# Side-chain swaps in a minibinder against shikimate kinase

The binding site on shikimate kinase from Eubacteriales posed a problem of mixed chemistry. Its largely helical surface placed leucine, methionine and phenylalanine side chains among arginines and glutamates, so a binder had to cover nonpolar patches while accommodating charges of both signs.

Target sequence: MIESRKNIVLIGMPGSGKTTVGKILSERLGYTFIDTDHIISELTGKTPRRLVEEDGLEYFMKIQDEAVLSINDNTCIISTGGGLVHSEISMNYLKSIGFIIYLNTKYDIIRERMDASRKLVRTAGTLLELYNSRVPLYQKYADAAIDCDSADPDAVSGTILGIISSK

Starting minibinder, 71 residues: SDAEVRALLARGRELLEEFPEFRPLFQKEFDRLQREYEAGLGGDPDYQHRLIVFVDYLDSAIAQAALDANR

Co-folded model of the target and the binder:
Amino acid sequence: MIESRKNIVLIGMPGSGKTTVGKILSERLGYTFIDTDHIISELTGKTPRRLVEEDGLEYFMKIQDEAVLSINDNTCIISTGGGLVHSEISMNYLKSIGFIIYLNTKYDIIRERMDASRKLVRTAGTLLELYNSRVPLYQKYADAAIDCDSADPDAVSGTILGIISSK
Amino acid sequence: SDAEVRALLARGRELLEEFPEFRPLFQKEFDRLQREYEAGLGGDPDYQHRLIVFVDYLDSAIAQAALDANR
């Protein structure tokens, strides 16, 4: 029996290239590109930032789960936003409908990208804490991890396609 | 643990003091989480999860603003 095609789900730190890689994969596979934050905005008429500000984080988390659970296709590239990896309900659902790829960019590379902003001193603690708190979750849910440190987005996308075709 | 909850609350407070530009977005929810802790909810798993997510989202918002400023 031939298994049906599955969605591809991208997780990773801010600045890991989820959107860029996701759009390349969408083009190459003919898959629809979905950003979970965009679904939230369609459902509420508000950006995620505005939704948190006006309606609160707890309500945002509920809508985030609803947005994820509404995805019913099997030919999408799904880019995950915010703290989605903290939702066991959402992440388990995503694992059931797709192949989860962790875009693994090492902390030092992400830090170097922030260094040019001249805000490194003020934000270094937040980035490190975010990295330390999220990496175990990325590793927990990922079906595969891709080293993104020095590879361009086209090379990363090719590696992902190779992994997907071998399964 | 209660020590982990106190550490997360201390971090949230420290971040909002260091990055006052984020107070309009996060201060109300932080104040609620602090009041709920003072009301004895620190041992409640739902409370603990909400606090973890709050600090993660605050860290993420600050980190994303730094990345955007690098453009």

All structures and binding effects described here were computed rather than measured. Each swap was made in the binder, on the best design so far, and was judged against that design.

1. The swap p.Ser60Gln lengthened a helix 3 residue that rested against target Leu130. For this variant, the predicted affinity held steady. Gln60 kept that contact and hydrogen-bonded to target Arg134, while binder Ala63 met target Leu127. The site appeared to tolerate a longer polar side chain without rewarding it, and the swap was not kept.

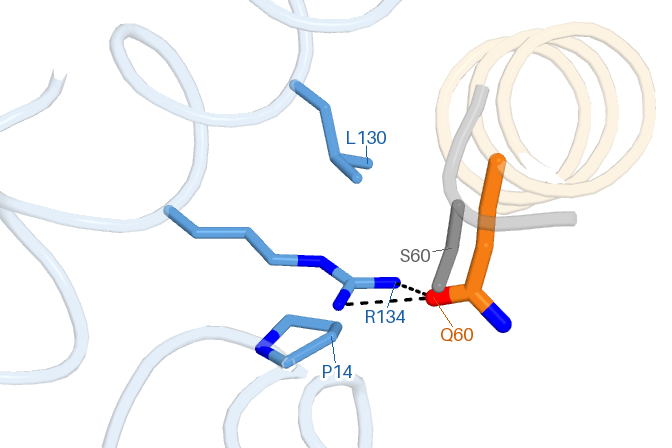
The p.Ser60Gln site, with the old side chain in gray, the new one in orange and target Pro14, Leu130 and Arg134 in blue. Only one of the repeated predictions is pictured each time, with dashes for its possible hydrogen bonds; only those that persist from model to model count as bonds in the text.

2. In helix 3, p.Asp56Leu replaced an aspartate that lay against target His86, hydrogen-bonded to it and formed a salt bridge with target Arg134. Following the swap, predicted binding was greatly reduced. The binder could no longer be placed reliably on the target, plausibly because leucine could supply neither polar interaction. Asp56 was retained.

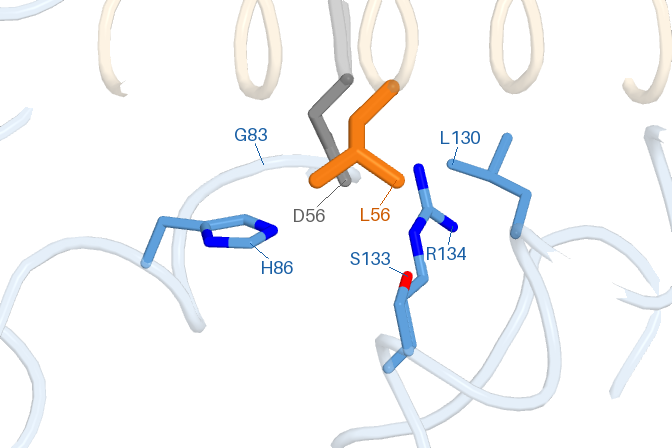
The p.Asp56Leu site with target His86, Leu130 and Arg134.

3. The swap p.Glu18Asp shortened a helix 1 residue whose backbone hydrogen-bonded to target Arg122. With it, the binder was predicted to bind about as tightly. The bond persisted, as suited a main-chain interaction, and new contacts elsewhere, from binder Tyr57 to target Met61 and binder Ala66 to target Ser117, brought no evident benefit. The swap was set aside.

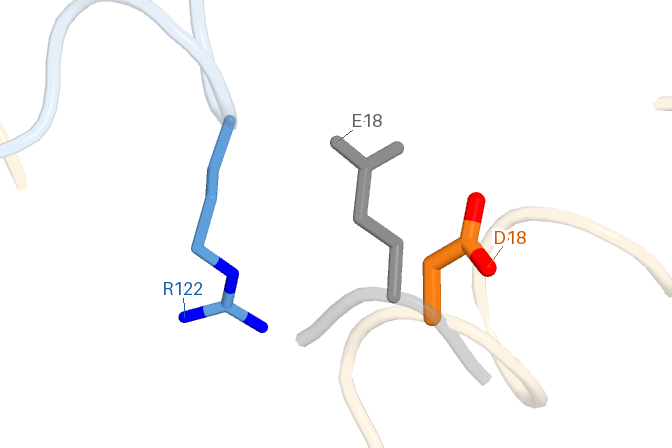
The p.Glu18Asp site with target Arg122.

4. The swap p.Asp56Ser put a small hydroxyl side chain in place of the carboxylate that engaged target His86 and Arg134. For this variant, the computed affinity declined, and modelling gave no dependable binding arrangement. Polarity alone seemed insufficient, which suggested that the charge and reach of aspartate mattered. The starting design remained the best so far.

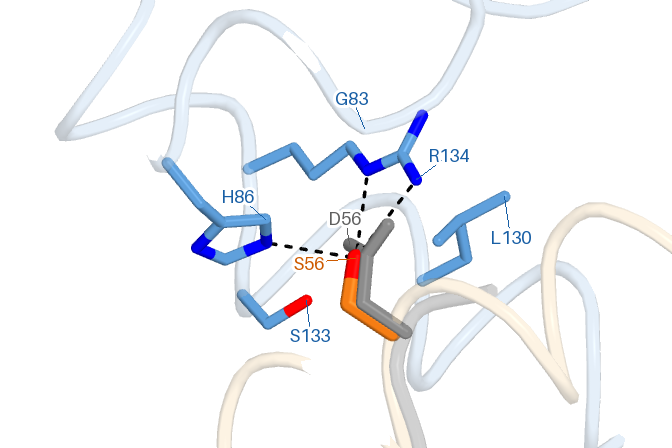
The p.Asp56Ser site with target His86, Ser133 and Arg134.

5. Near the end of helix 3, p.Asn70Lys replaced an amide that hydrogen-bonded to the backbone of target Arg113. Following the swap, predicted binding was essentially unaltered. Lys70 lost that bond and only grazed target Ser117, so the bond probably contributed little. The swap was not kept.

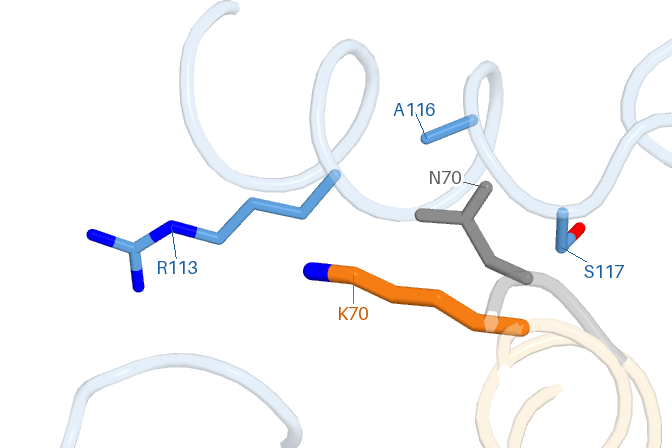
The p.Asn70Lys site with target Arg113, Ala116 and Ser117.

6. The swap p.Asp59Arg reversed the charge of a helix 3 residue lying against target Thr126 and Leu130. With it, the binder was predicted to bind far more tightly. Arg59 kept both contacts and reached target Glu129, forming a salt bridge, while binder Arg11 exchanged its packing against that glutamate for a salt bridge. The gain probably reflected removal of a negative charge near Glu129, together with a side chain able to lie against it. The swap was carried forward.

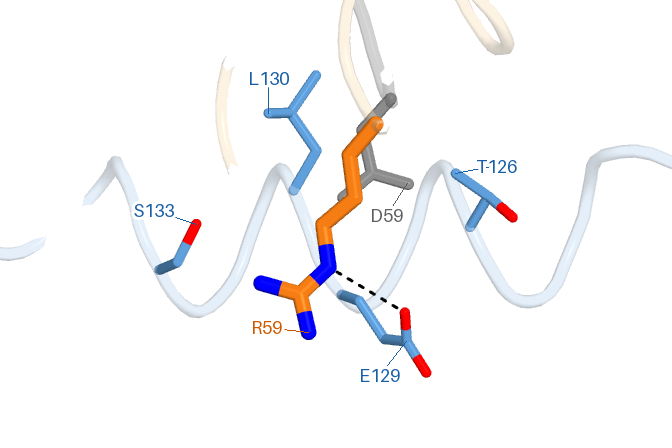
The p.Asp59Arg site with target Thr126, Glu129 and Leu130.

7. In helix 3, p.Tyr57His replaced a ring that contacted target Leu57, Phe60 and Gly83 and hydrogen-bonded to target Gln64. For this variant, the modelled affinity held steady. His57 touched target Leu57 and Met61, and binder Asn70 gained a hydrogen bond to target Ser117. A smaller aromatic ring apparently covered enough of this nonpolar patch, but Tyr57 stayed.

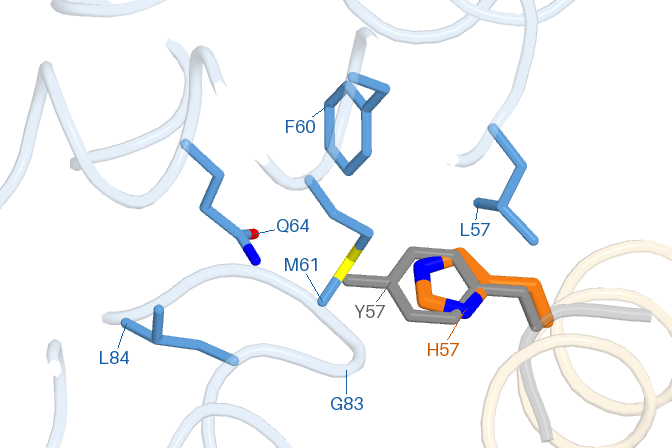
The p.Tyr57His site with target Leu57, Phe60, Met61 and Gln64.

8. The swap p.Glu29Asp shortened an acidic helix 2 side chain that sat close to the like charge of target Glu58. Following the swap, predicted binding was enhanced. Asp29 settled against target Leu57 and hydrogen-bonded to its backbone. Binder Arg50 also met target Glu58, and binder Tyr57 met target Met61. The shorter chain probably turned a repulsive carboxylate into a useful hydrogen-bond acceptor, and it was carried forward alongside Arg59.

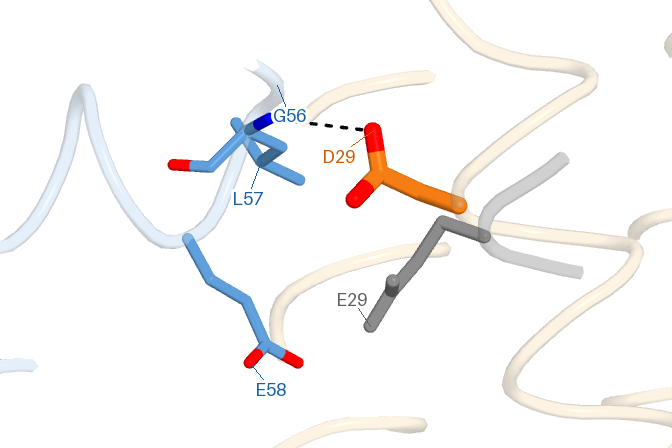
The p.Glu29Asp site with target Gly56, Leu57 and Glu58.

9. In helix 2, p.Pro24Arg replaced a proline that only brushed target Glu53. With this swap, the binder was expected to bind about as tightly. Arg24 lay along Glu53 and formed a salt bridge with it, while binder Asn70 shifted from target Met114 to Ala116 and Ser117. The cost of desolvating and ordering the arginine may have offset the ion pair. Pro24 was retained.

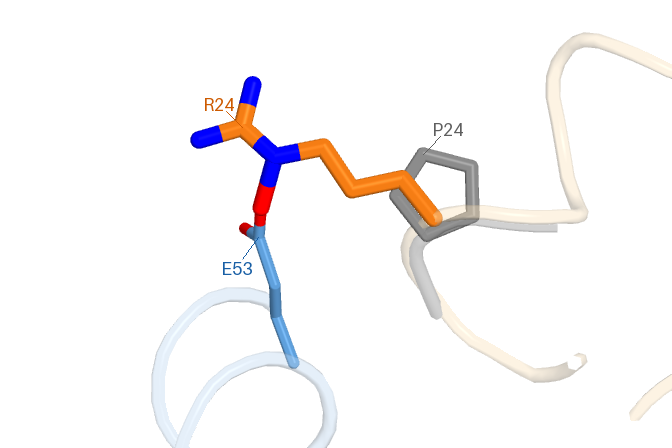
The p.Pro24Arg site with target Glu53.

10. The swap p.Arg59Leu removed the arginine that contacted target Thr126, Glu129 and Leu130 and paired with the charge of Glu129. For this variant, the predicted affinity held steady. Leu59 touched the same residues without a salt bridge, while binder His49 and Ile62 lost their packing against target His86 and Thr126, respectively. A positive charge therefore seemed dispensable here when the side chain fitted well. The swap was not kept.

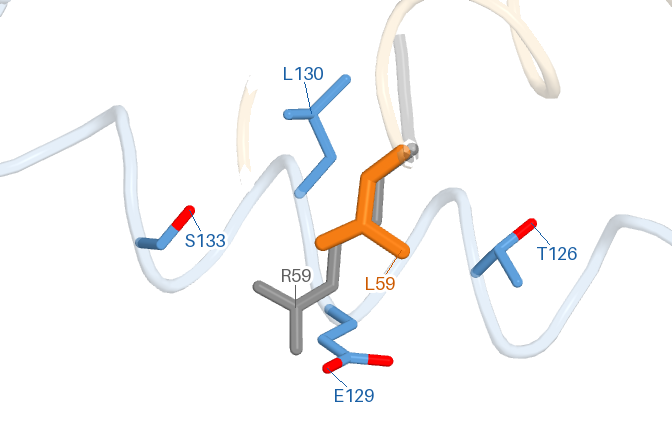
The p.Arg59Leu site with target Thr126, Glu129 and Leu130.

11. The swap p.Arg59Tyr put an aromatic ring where arginine spanned target Thr126, Glu129 and Leu130. Following the swap, computed binding was reduced. Tyr59 contacted the same residues and hydrogen-bonded to Glu129, so the contacts alone did not explain the decline. Because leucine had also lacked the salt bridge, a poor fit of the bulky, rigid ring was the likelier cause. Arg59 stayed.

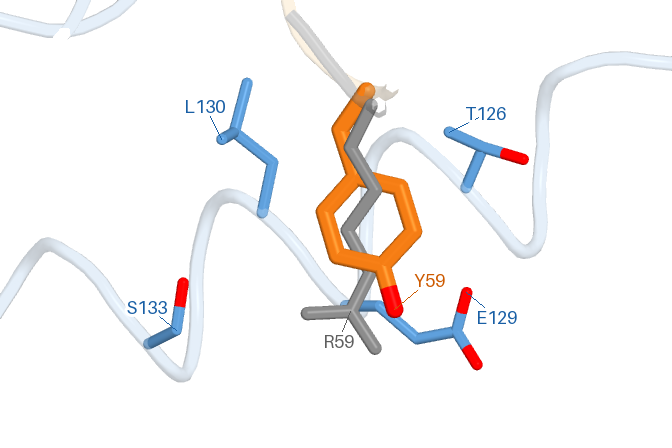
The p.Arg59Tyr site with target Thr126, Glu129 and Leu130.

12. In helix 1, p.Glu18Tyr replaced the glutamate whose main chain bonded to target Arg122. With this swap, the binder was predicted to bind about as tightly. Tyr18 preserved the bond and leaned on Arg122, while binder Asn70 lost a hydrogen bond to the backbone of target Met114. Side-chain identity seemed to matter little at position 18, and the swap was set aside.

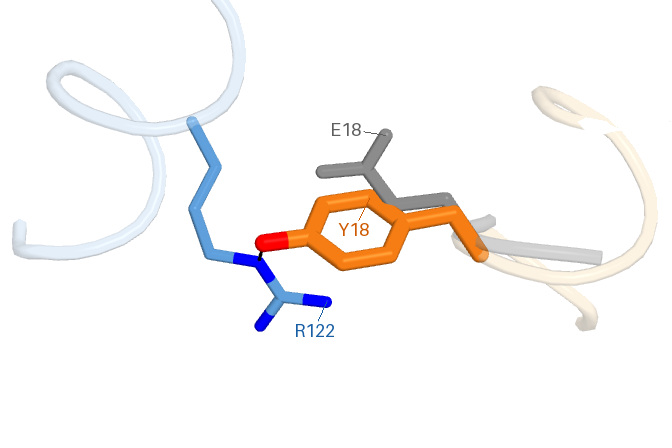
The p.Glu18Tyr site with target Arg122.

13. The swap p.His49Ser removed a helix 3 ring that rested on target His86 and hydrogen-bonded to its backbone. For this variant, the modelled affinity held steady. Ser49 made no lasting contact with the target. Elsewhere, binder Ala66 met target Met114, and binder Asn70 moved from that methionine to target Ala116. His49 appeared to be peripheral, although it was retained.

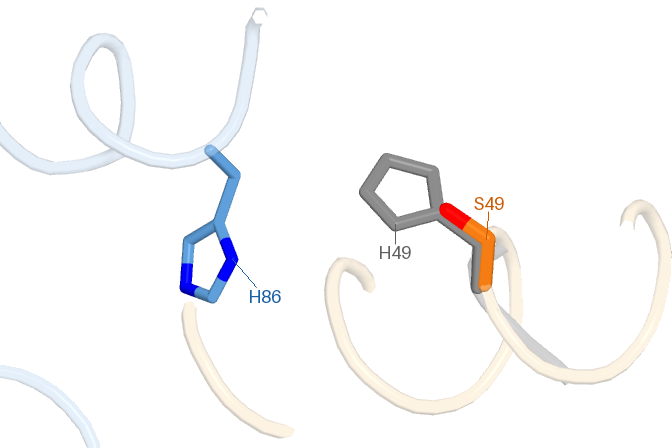
The p.His49Ser site with target His86.

14. In helix 2, p.Arg32Met replaced an arginine that formed a salt bridge with target Glu58. Following the swap, predicted binding was essentially unaltered. Met32 scarcely reached the glutamate, which suggested that the ion pair had been worth little, as is common where water competes for both charges. The swap was not kept.

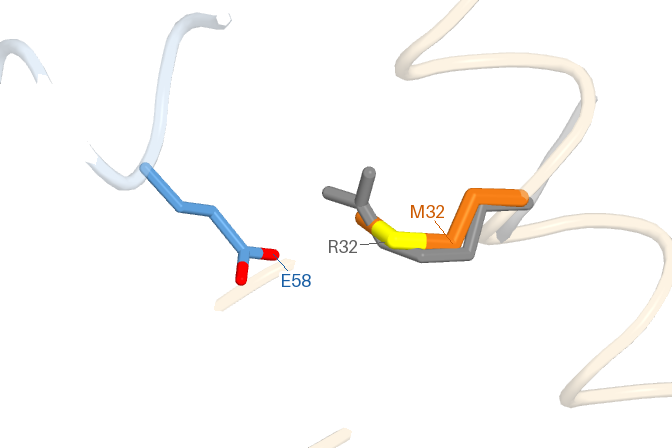
The p.Arg32Met site with target Glu58.

15. The swap p.Ser60Val replaced a serine that, in the best design so far, touched target Leu130 and hydrogen-bonded to target Arg134. With it, the binder was predicted to bind less tightly. Val60 kept the Leu130 contact but lost the bond, although binder Asp56 and Asn70 gained packing against target Arg134 and Ser117, respectively. Since glutamine had been tolerated, the likely difficulty was a branched, nonpolar group beside the charge of Arg134. Ser60 stayed.

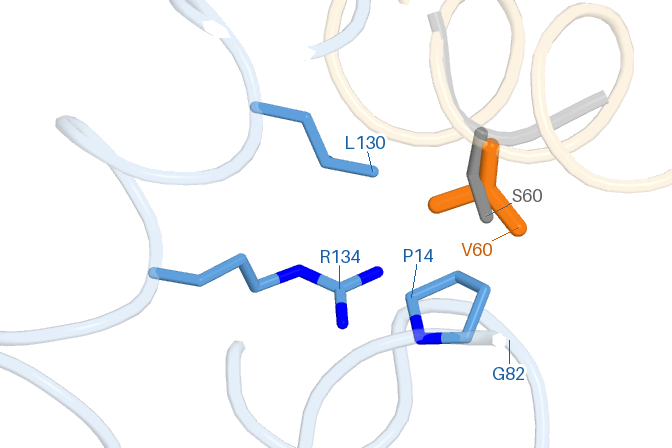
The p.Ser60Val site with target Pro14, Leu130 and Arg134.

16. The swap p.Arg59Asp restored the starting residue where arginine contacted target Thr126 and Leu130 and paired with target Glu129. For this variant, the computed affinity declined. Asp59 kept the Thr126 and Leu130 contacts but no longer engaged Glu129, which binder Arg11 now rested against, and binder Asn70 moved from target Met114 to Ala116. The result supported the inference that an acid was poorly suited beside Glu129, and Arg59 was retained.

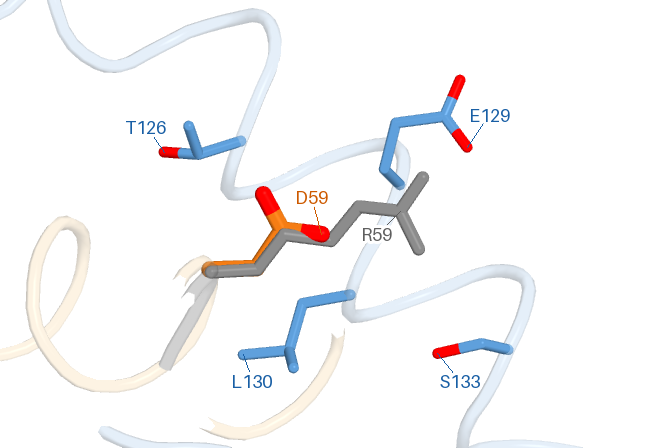
The p.Arg59Asp site with target Thr126, Glu129 and Leu130.

17. In helix 3, p.Ala63Val enlarged a residue that made only glancing contact with target Met114, Leu127 and Leu130. Following the swap, predicted binding was enhanced. Val63 nestled among target Pro14, Thr126, Leu127 and Leu130, where its extra methyl groups probably filled a largely nonpolar hollow that alanine had left open. The swap was carried forward.

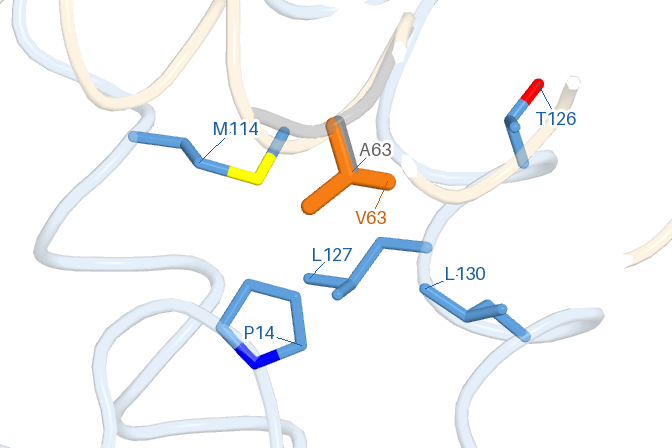
The p.Ala63Val site with target Pro14, Thr126, Leu127 and Leu130.

18. The swap p.Glu18Asp was made again, now in a design where Glu18 only skimmed target Arg122. With it, the binder was expected to bind about as tightly. Asp18 formed a backbone hydrogen bond to Arg122, but this contact again seemed to count for little. The swap was not kept.

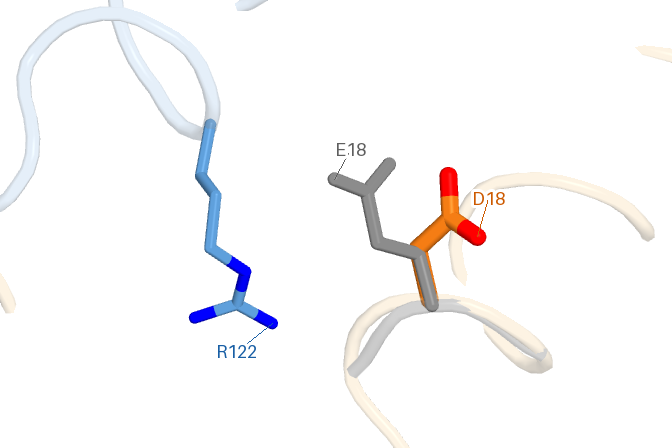
The p.Glu18Asp site with target Arg122.

The best design overall carried p.Glu29Asp/p.Asp59Arg/p.Ala63Val. It was predicted to bind far better than the starting design, and its interface was modelled with confidence.

Final sequence: SDAEVRALLARGRELLEEFPEFRPLFQKDFDRLQREYEAGLGGDPDYQHRLIVFVDYLRSAIVQAALDANR

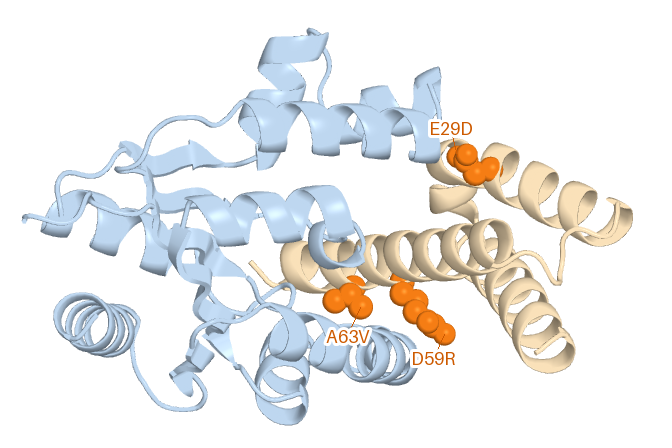
The whole final complex, with the target in pale blue, the binder in pale orange and the side chains that differ from the start as orange spheres.

Taken together, the predictions favored an interface built mainly on binder helix 3. Its polar anchor was an aspartate at position 56, facing target His86 and Arg134, with a polar residue such as serine or glutamine nearby at position 60. Valine was preferred to alanine at position 63, among target Pro14, Leu127 and Leu130, and either arginine or leucine suited position 59, across target Thr126, Glu129 and Leu130. Binder Val53, Phe54 and Tyr57 covered the nonpolar patch around target Leu57 and Met61, although only position 57 was varied, and there histidine served about as well. On helix 2, the predictions favored aspartate at position 29, where it bonded to the backbone of target Leu57.

The swaps tried at binder positions 18, 24, 32, 49 and 70 made little predicted difference, even when they added or removed a salt bridge or hydrogen bond. The predictions disfavored acids close to the target's glutamates, namely binder Glu29 near Glu58 and binder Asp59 near Glu129. They also weighed against tyrosine at binder position 59, valine at position 60 and loss of the carboxylate at position 56, especially to leucine.